# Mutating a minibinder against a Sarcina Hpt domain

The starting design was an 84-residue helical minibinder, set against an Hpt domain-containing protein from an unclassified Sarcina. All structures and binding effects described here were computed, not measured.

Target sequence: MGLTISEFYSRTGGNYQEVISHLADEKRVARFLKMFLSDPSFESLEEALEQGNVQEAFRAVHTLKGVCLNMGFSGLYKECNKVTEDLRSGNLEAGMQNMPALRQRYRSIVESIGQLDQV

Starting design: SEEEVLELLREAAEEIYGEDVEYFDLEKAAKELRKFLKEFDVDSLSEEEAEDALEKFAKKNGLNFNIYFALSVAIAKYLRRRRQ

This is the structural model for those sequences.
Amino acid sequence: MGLTISEFYSRTGGNYQEVISHLADEKRVARFLKMFLSDPSFESLEEALEQGNVQEAFRAVHTLKGVCLNMGFSGLYKECNKVTEDLRSGNLEAGMQNMPALRQRYRSIVESIGQLDQV
Amino acid sequence: SEEEVLELLREAAEEIYGEDVEYFDLEKAAKELRKFLKEFDVDSLSEEEAEDALEKFAKKNGLNFNIYFALSVAIAKYLRRRRQ
């Protein structure tokens, strides 16, 4: 028995009320949760940081922060915001130091989406 | 009308992003919305039909997540107002 959408938000520490306020319909929430798996922003962030490309890393994490606002991913939003501000100030080292927490939140969300409506 | 849906798109972006709305590419979102409205007569569609059409449109045109989300919100709001 897989996770309901309500259980997903409870488990990932997200704001279910926020996303339903935008979409009104759980079927639409599920649709966008599955689409999140195809969003390239996290991979782009990792790649830019690996290359030391602060400008591209900022753009990627800021885009991912926007996804978190759309979907009510409150925990991931907080980590994205920290890294966004680090990179806005040009502080690559601080941004990289904050990445482990961001990765943990991102992977938890991706894993939990994989458990929706199955197994 | 097209003008109504475009105004709802602007409203949706402001509601979602607040102070961060300057980082949302509203101009690109508006361009994609105009394309969608030219291709699909949303006034003849139910909400479910419009959402299915938008999903196909988003995949065909490679819309990023944030643009697709904003279009979905705007179109749904438009259709709900039309039913009043």
């Amino acid at each position: 028995m897989g996770l309901t959408i309500s259980e997903f938000y409870s488990r990932t520490g997200g704001n279910y009320q926020e996303v339903i306020s935008h979409l009104a319909d759980e079927k639409r929430v599920a649709r966008f949760l599955k689409m999140f798996l195809s969003d390239p922003s996290f991979e782009s962030l990792e790649e830019a940081l690996e290359q030391g490309n602060v400008q591209e890393a900022f753009r990627a994490v800021h885009t991912l922060k926007g996804v978190c606002l759309n979907m009510g991913f409150s925990g991931l939003y907080k980590e994205c915001n920290k890294v966004t501000e680090d990179l806005r100030s040009g502080n690559l080292e601080a941004g990289m130091q904050n990445m482990p927490a961001l990765r943990q939140r991102y992977r938890s969300i991706v894993e939990s989406i994989g458990q929706l409506d199955q197994v | 009308s097209e003008e109504e849906v475009l105004e709802l798109l602007r409203e949706a972006a402001e509601e979602i992003y607040g102070e961060d709305v300057e980082y949302f590419d509203l101009e690109k979102a508006a361009k994609e919305l105009r394309k969608f409205l030219k291709e699909f007569d949303v006034d003849s569609l139910s909400e479910e039909e419009a959402e299915d059409a938008l999903e196909k449109f988003a995949k065909k045109n490679g819309l990023n997540f944030n643009i697709y989300f904003a279009l979905s919100v705007a179109i749904a709001k438009y259709l709900r107002r039309r039913r009043q």

The binder's fourth helix laid Phe65, Tyr68 and Phe69 across a hydrophobic patch around target Phe32, while binder Asn66 hydrogen-bonded to the target backbone. From the first helix, Ile16 and Tyr17 met target Leu69 and Asn70, and acidic residues on the third helix paired with target Arg28 and Arg31. Each trial mutated the best design so far, called the parent sequence.

## Trial 1: Y23W

Y23W gave a predicted gain and entered the parent sequence. In a binder loop, Tyr23 had packed against target His62 and hydrogen-bonded to target Arg88. Tryptophan kept only the histidine contact, where its broader ring may have fitted better, and binder Phe65 picked up target Asn70.

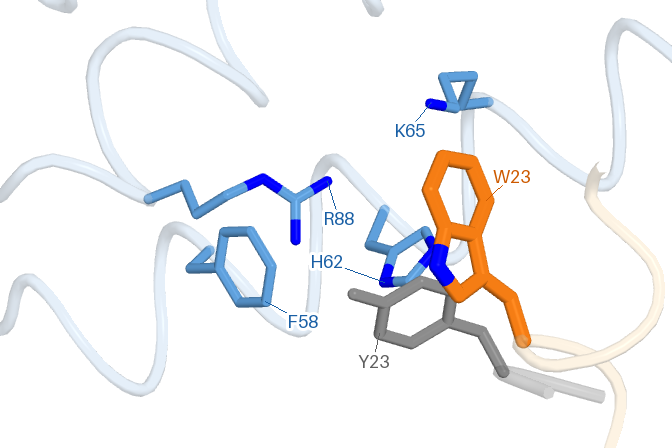
Y23W near target Phe58, His62 and Arg88, with the old side chain in gray, the new one in orange and target residues in blue. Throughout, dashed lines are the polar contacts of just the one model drawn; only those that persist from model to model count as bonds in the text.

## Trial 2: D20E

D20E left predicted binding about level and was not kept. In this parent, the binder's loop residue Asp20 only grazed target Leu69 and Tyr77. The longer glutamate leaned on Leu69 and formed a salt bridge with target Lys65, to no evident benefit.

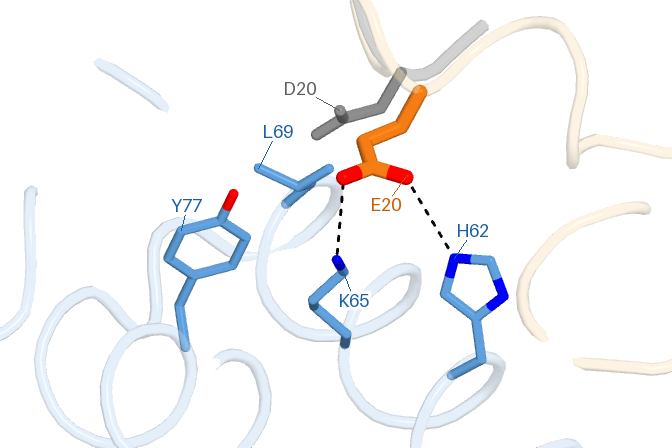
D20E beside target Lys65, Leu69 and Tyr77.

## Trial 3: I16Y/F65I

A large predicted loss followed I16Y/F65I. Binder Tyr16 kept target His22 but lost Asn70. Binder Ile65 still met target Phe32, Met35, Phe36 and Val67, but no longer Asn70 or Met71. The smaller side chain may have underfilled the patch, though either mutation could have been responsible.

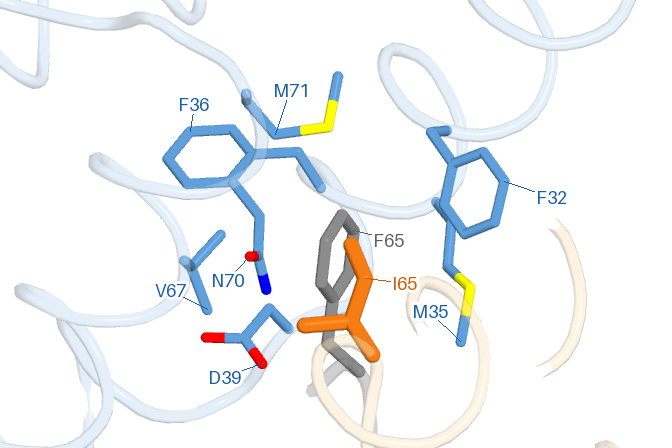
F65I among target Phe32, Met35, Phe36, Val67, Asn70 and Met71.

## Trial 4: Y17F

Y17F produced a predicted loss. The binder's ring still rested on target Gly66 and Leu69, but without a hydroxyl it could not hydrogen-bond to target Asn70. That missing bond was the likeliest cause.

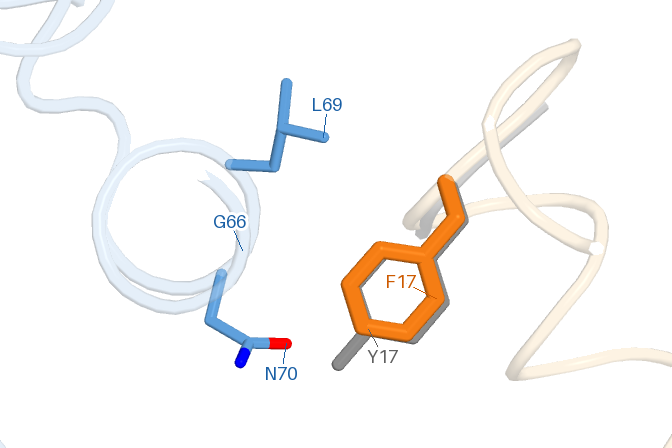
Y17F beside target Gly66, Leu69 and Asn70.

## Trial 5: Y17E/A76Y

Y17E/A76Y also came out as a predicted loss. Binder Glu17 held no lasting contact, giving up both the tyrosine's packing and its hydrogen bond. On the fourth helix, Tyr76 reached target Ala24 and Arg28, where alanine had only brushed Arg28. The previous trial suggested position 17 as the cause, though the two mutations were not separated.

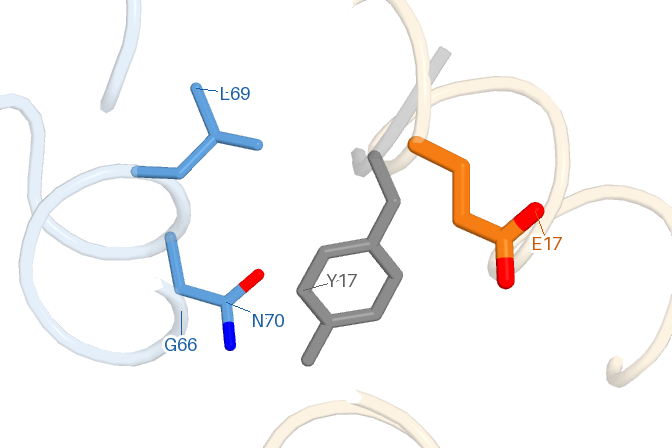
Y17E with target Gly66, Leu69 and Asn70.

## Trial 6: A76M

A76M made little predicted difference, so the parent sequence stood. Methionine extended from the binder's fourth helix to lie against target Arg28, but covering more of that flexible side chain apparently added little.

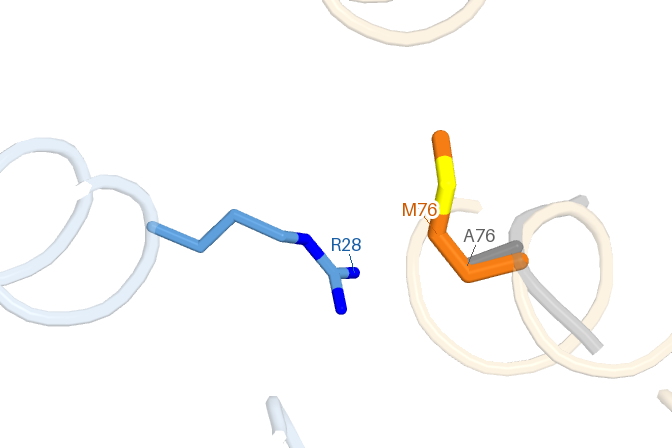
A76M next to target Arg28.

## Trial 7: Y68H

Y68H brought a predicted gain and was carried forward. Binder His68 packed against target Phe32 and Met35, just as tyrosine had. The smaller ring may have sat more comfortably there, but the contacts did not explain the improvement.

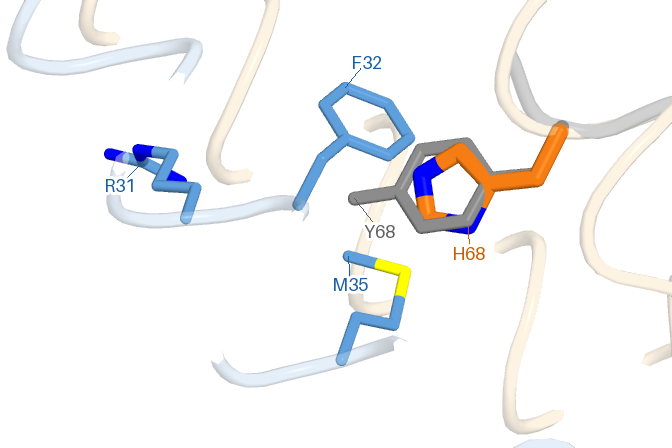
Y68H beside target Arg31, Phe32 and Met35.

## Trial 8: Y17F

Tried on the new parent sequence, Y17F again gave a predicted loss. Binder Phe17 kept its packing on target Gly66 and Leu69 and lacked the bond to Asn70. The same result in a second background strengthened the case for the hydroxyl.

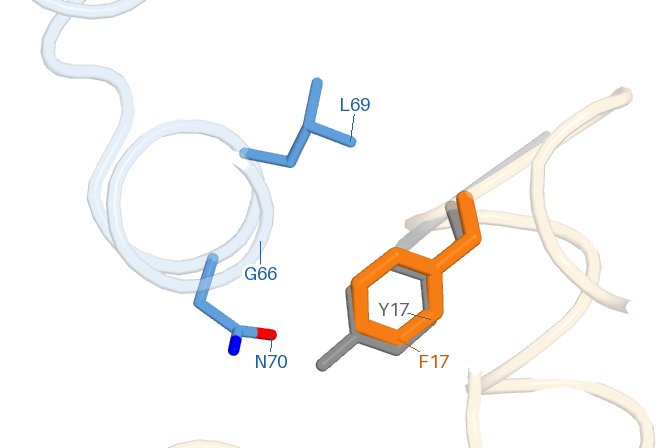
Y17F against target Gly66, Leu69 and Asn70.

## Trial 9: E51W/F69E

The predicted loss from E51W/F69E was large. Binder Trp51 still touched target Arg28 but could not form a salt bridge with it. Binder Glu69 lost the phenylalanine's contacts with target His22 and Met71 and placed a charge against Leu23 and Phe32. Burying a carboxylate is usually costly, although the broken salt bridge may have contributed too.

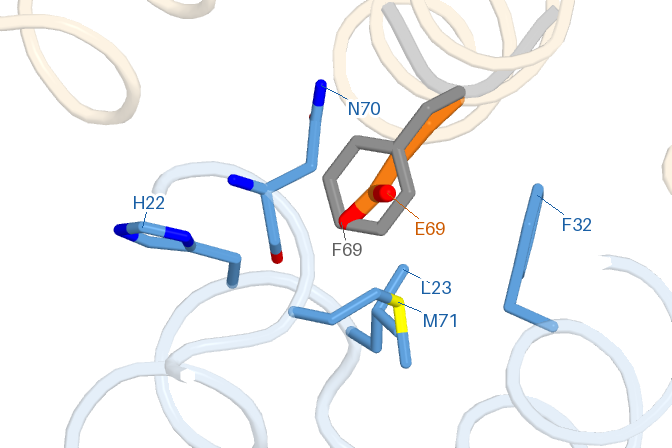
F69E among target His22, Leu23, Phe32, Asn70 and Met71.

## Trial 10: F65W

F65W alone caused a large predicted loss. The bigger ring lost target Phe36 and Asp39. Binder Tyr17 also came away from target Gly66 and Leu69, and binder Asn66 from Gly66. Tryptophan probably fitted the site poorly and displaced neighbouring parts of the interface.

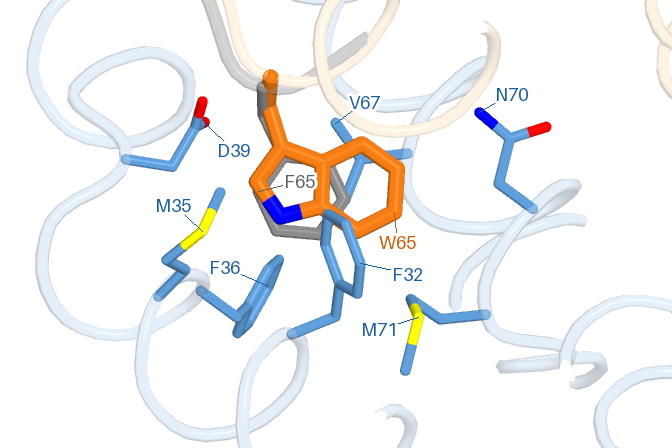
F65W among target Phe32, Met35, Phe36, Asp39, Val67 and Met71.

## Trial 11: Y17N/D20V

Y17N/D20V led to a large predicted loss. Binder Asn17, though polar, seemed too short to replace tyrosine and hardly reached target Leu69 or Asn70. In this parent, binder Asp20 had touched Leu69 and hydrogen-bonded to target Tyr77, whereas valine held no stable contact. Both mutations removed interactions, so neither could be singled out.

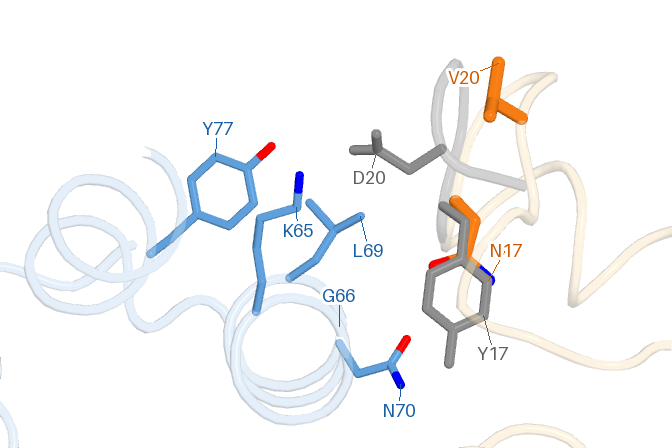
Y17N/D20V near target Lys65, Gly66, Leu69, Asn70 and Tyr77.

## Trial 12: A76Q

With A76Q, predicted binding was essentially unchanged, and the binder kept its alanine. Glutamine rested on target Arg28 much as methionine had. Polar or hydrophobic, a longer side chain here seemed to offer little.

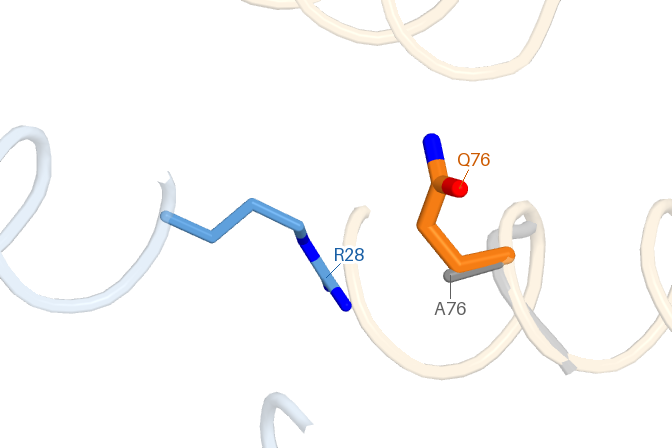
A76Q next to target Arg28.

## Trial 13: I16M

I16M resulted in a predicted loss. Binder Ile16 had packed against target His22 and Asn70, while methionine held only His22, as tyrosine had earlier. Isoleucine's compact, branched shape may have been better at spanning both.

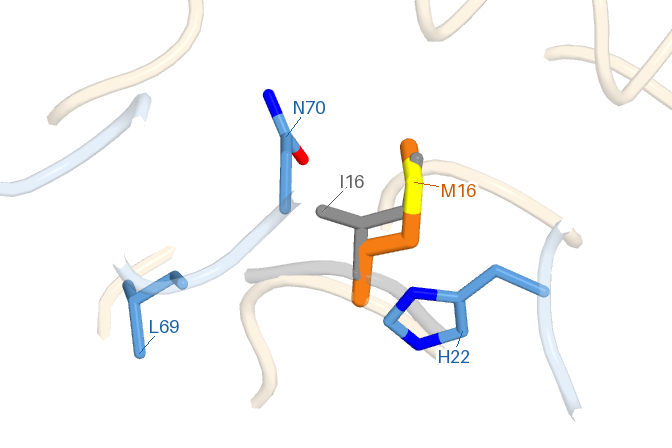
I16M near target His22, Leu69 and Asn70.

## Trial 14: D43E/E51D

D43E/E51D earned a predicted gain, and both mutations joined the parent sequence. Binder position 43, in a loop, had no persistent target contact before or after. On the third helix, Asp51 kept the salt bridge to target Arg28 and added packing on Arg31, despite lying near the like-charged target Asp25.

Binder Glu47 now paired with Arg28 too, while binder Ser72 lost its hydrogen bonds to it. This rearrangement may explain the gain, but neither mutation was tested alone.

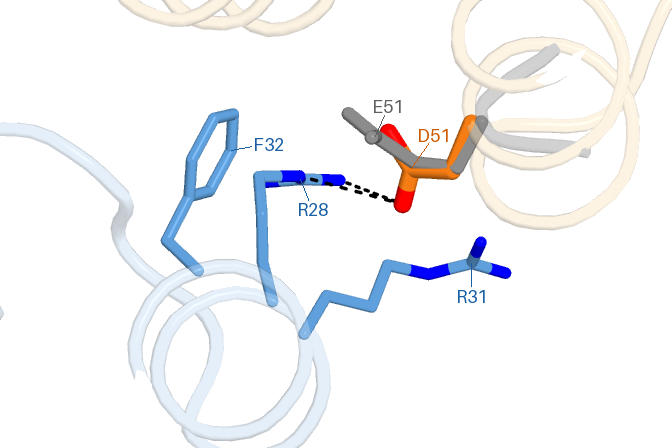
E51D beside target Arg28, Arg31 and Phe32.

## Trial 15: D20E/W23Y

D20E/W23Y was roughly neutral in the prediction and was not adopted. Binder Glu20 bonded to target Lys65 and Tyr77, which aspartate had only skimmed in this parent. Binder Tyr23 kept target His62 but lost the tryptophan's contact with Phe58. The changes may have offset each other, or tryptophan may have mattered less by this stage.

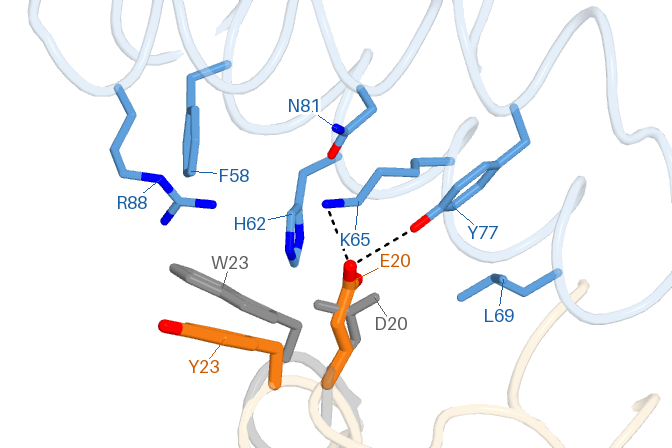
D20E/W23Y near target Phe58, His62, Lys65 and Tyr77.

## Trial 16: V73A

V73A yielded no clear predicted gain or loss, and valine stayed. On the binder's fourth helix it had packed against target His22, whereas alanine only grazed His22 and Leu23. That packing appeared dispensable.

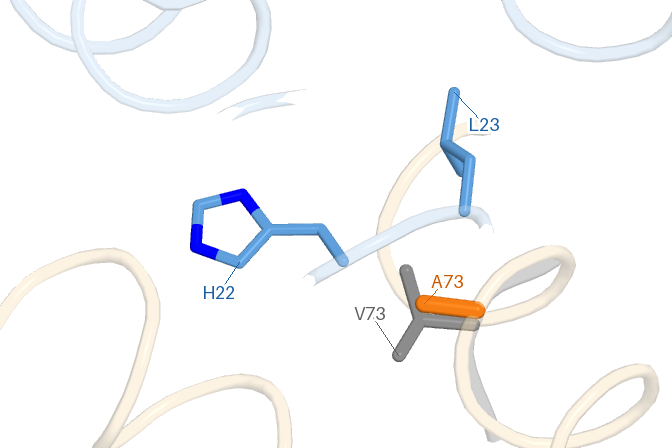
V73A near target His22 and Leu23.

## Trial 17: E48D

Predicted binding held steady with E48D, which was set aside. Binder Glu48 had made only glancing contact with target Arg31. Aspartate formed a salt bridge with target Lys27 but sat near target Asp25, so attraction and repulsion may have cancelled.

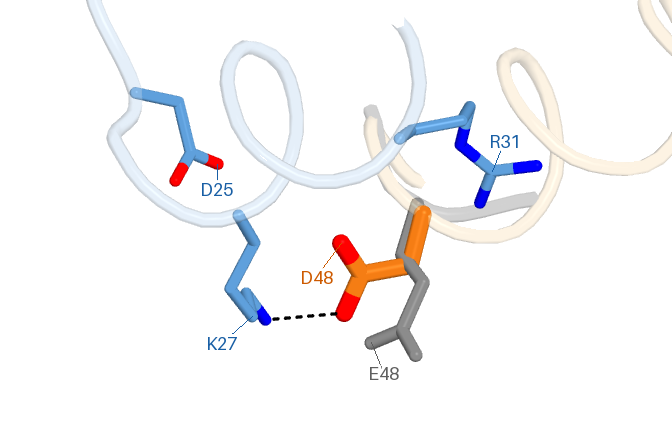
E48D near target Asp25, Lys27 and Arg31.

## Trial 18: E47Y/D52E

E47Y/D52E ended in a large predicted loss. Binder Tyr47 replaced a salt bridge to target Arg28 with a hydrogen bond, and binder Glu52 lost the aspartate's bridge to target Arg31. Binder Asp51 gained a bridge to Arg31, apparently without making up the difference. The cost could not be assigned to either mutation alone.

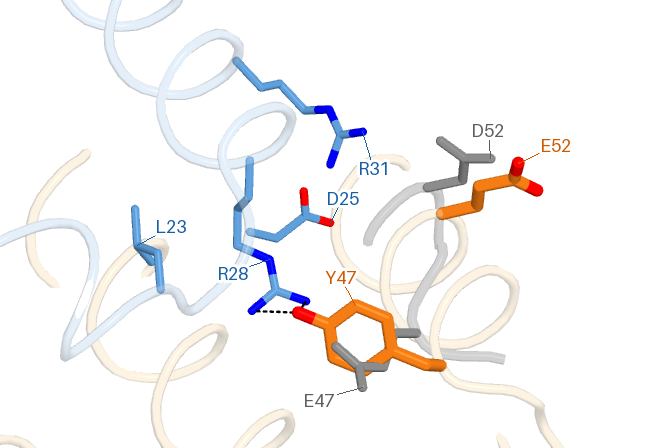
E47Y/D52E near target Leu23, Asp25, Arg28 and Arg31.

## The final design

The best design overall carried Y23W/D43E/E51D/Y68H. It showed a large predicted gain over the start, and its interface was modelled with confidence.

Final design: SEEEVLELLREAAEEIYGEDVEWFDLEKAAKELRKFLKEFDVESLSEEEADDALEKFAKKNGLNFNIHFALSVAIAKYLRRRRQ

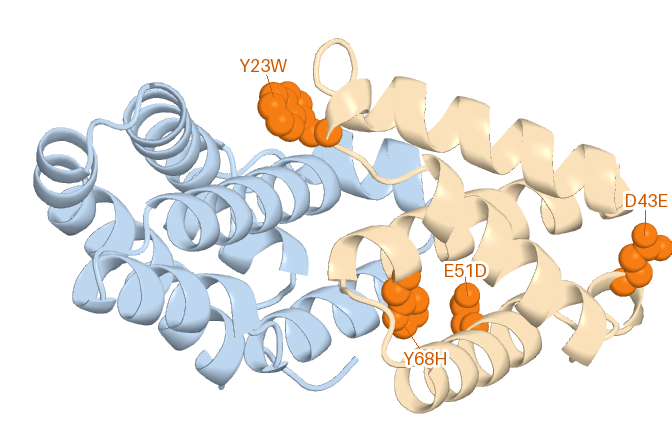
The final complex, with the target in pale blue, the binder in pale orange and side chains that differ from the start as orange spheres.

## What this target wants from a binder

The predictions favor phenylalanine at binder positions 65 and 69, covering the hydrophobic surface around target Phe32 and Met71. Tryptophan fitted poorly at 65, and designs with Ile65 or Glu69 also fared badly, though each carried a second mutation. Binder Asn66, never varied, supplied hydrogen bonds alongside, and histidine was preferred to tyrosine at 68.

Around target Asn70, the predictions favor branched isoleucine at binder position 16 and tyrosine at 17, with both its ring and its hydroxyl. Every design that replaced either showed a predicted loss. Tryptophan at binder position 23 suited target Phe58 and His62, although its advantage was less certain.

Facing target Arg28 and Arg31, the favored arrangement was an acidic cluster of binder Glu47, Asp51, Asp52 and Glu55, and the paired mutations that put an aromatic ring into it are best avoided. Binder positions 20, 48, 73 and 76 tolerated the single mutations tried, but extra contacts there brought no clear predicted gain.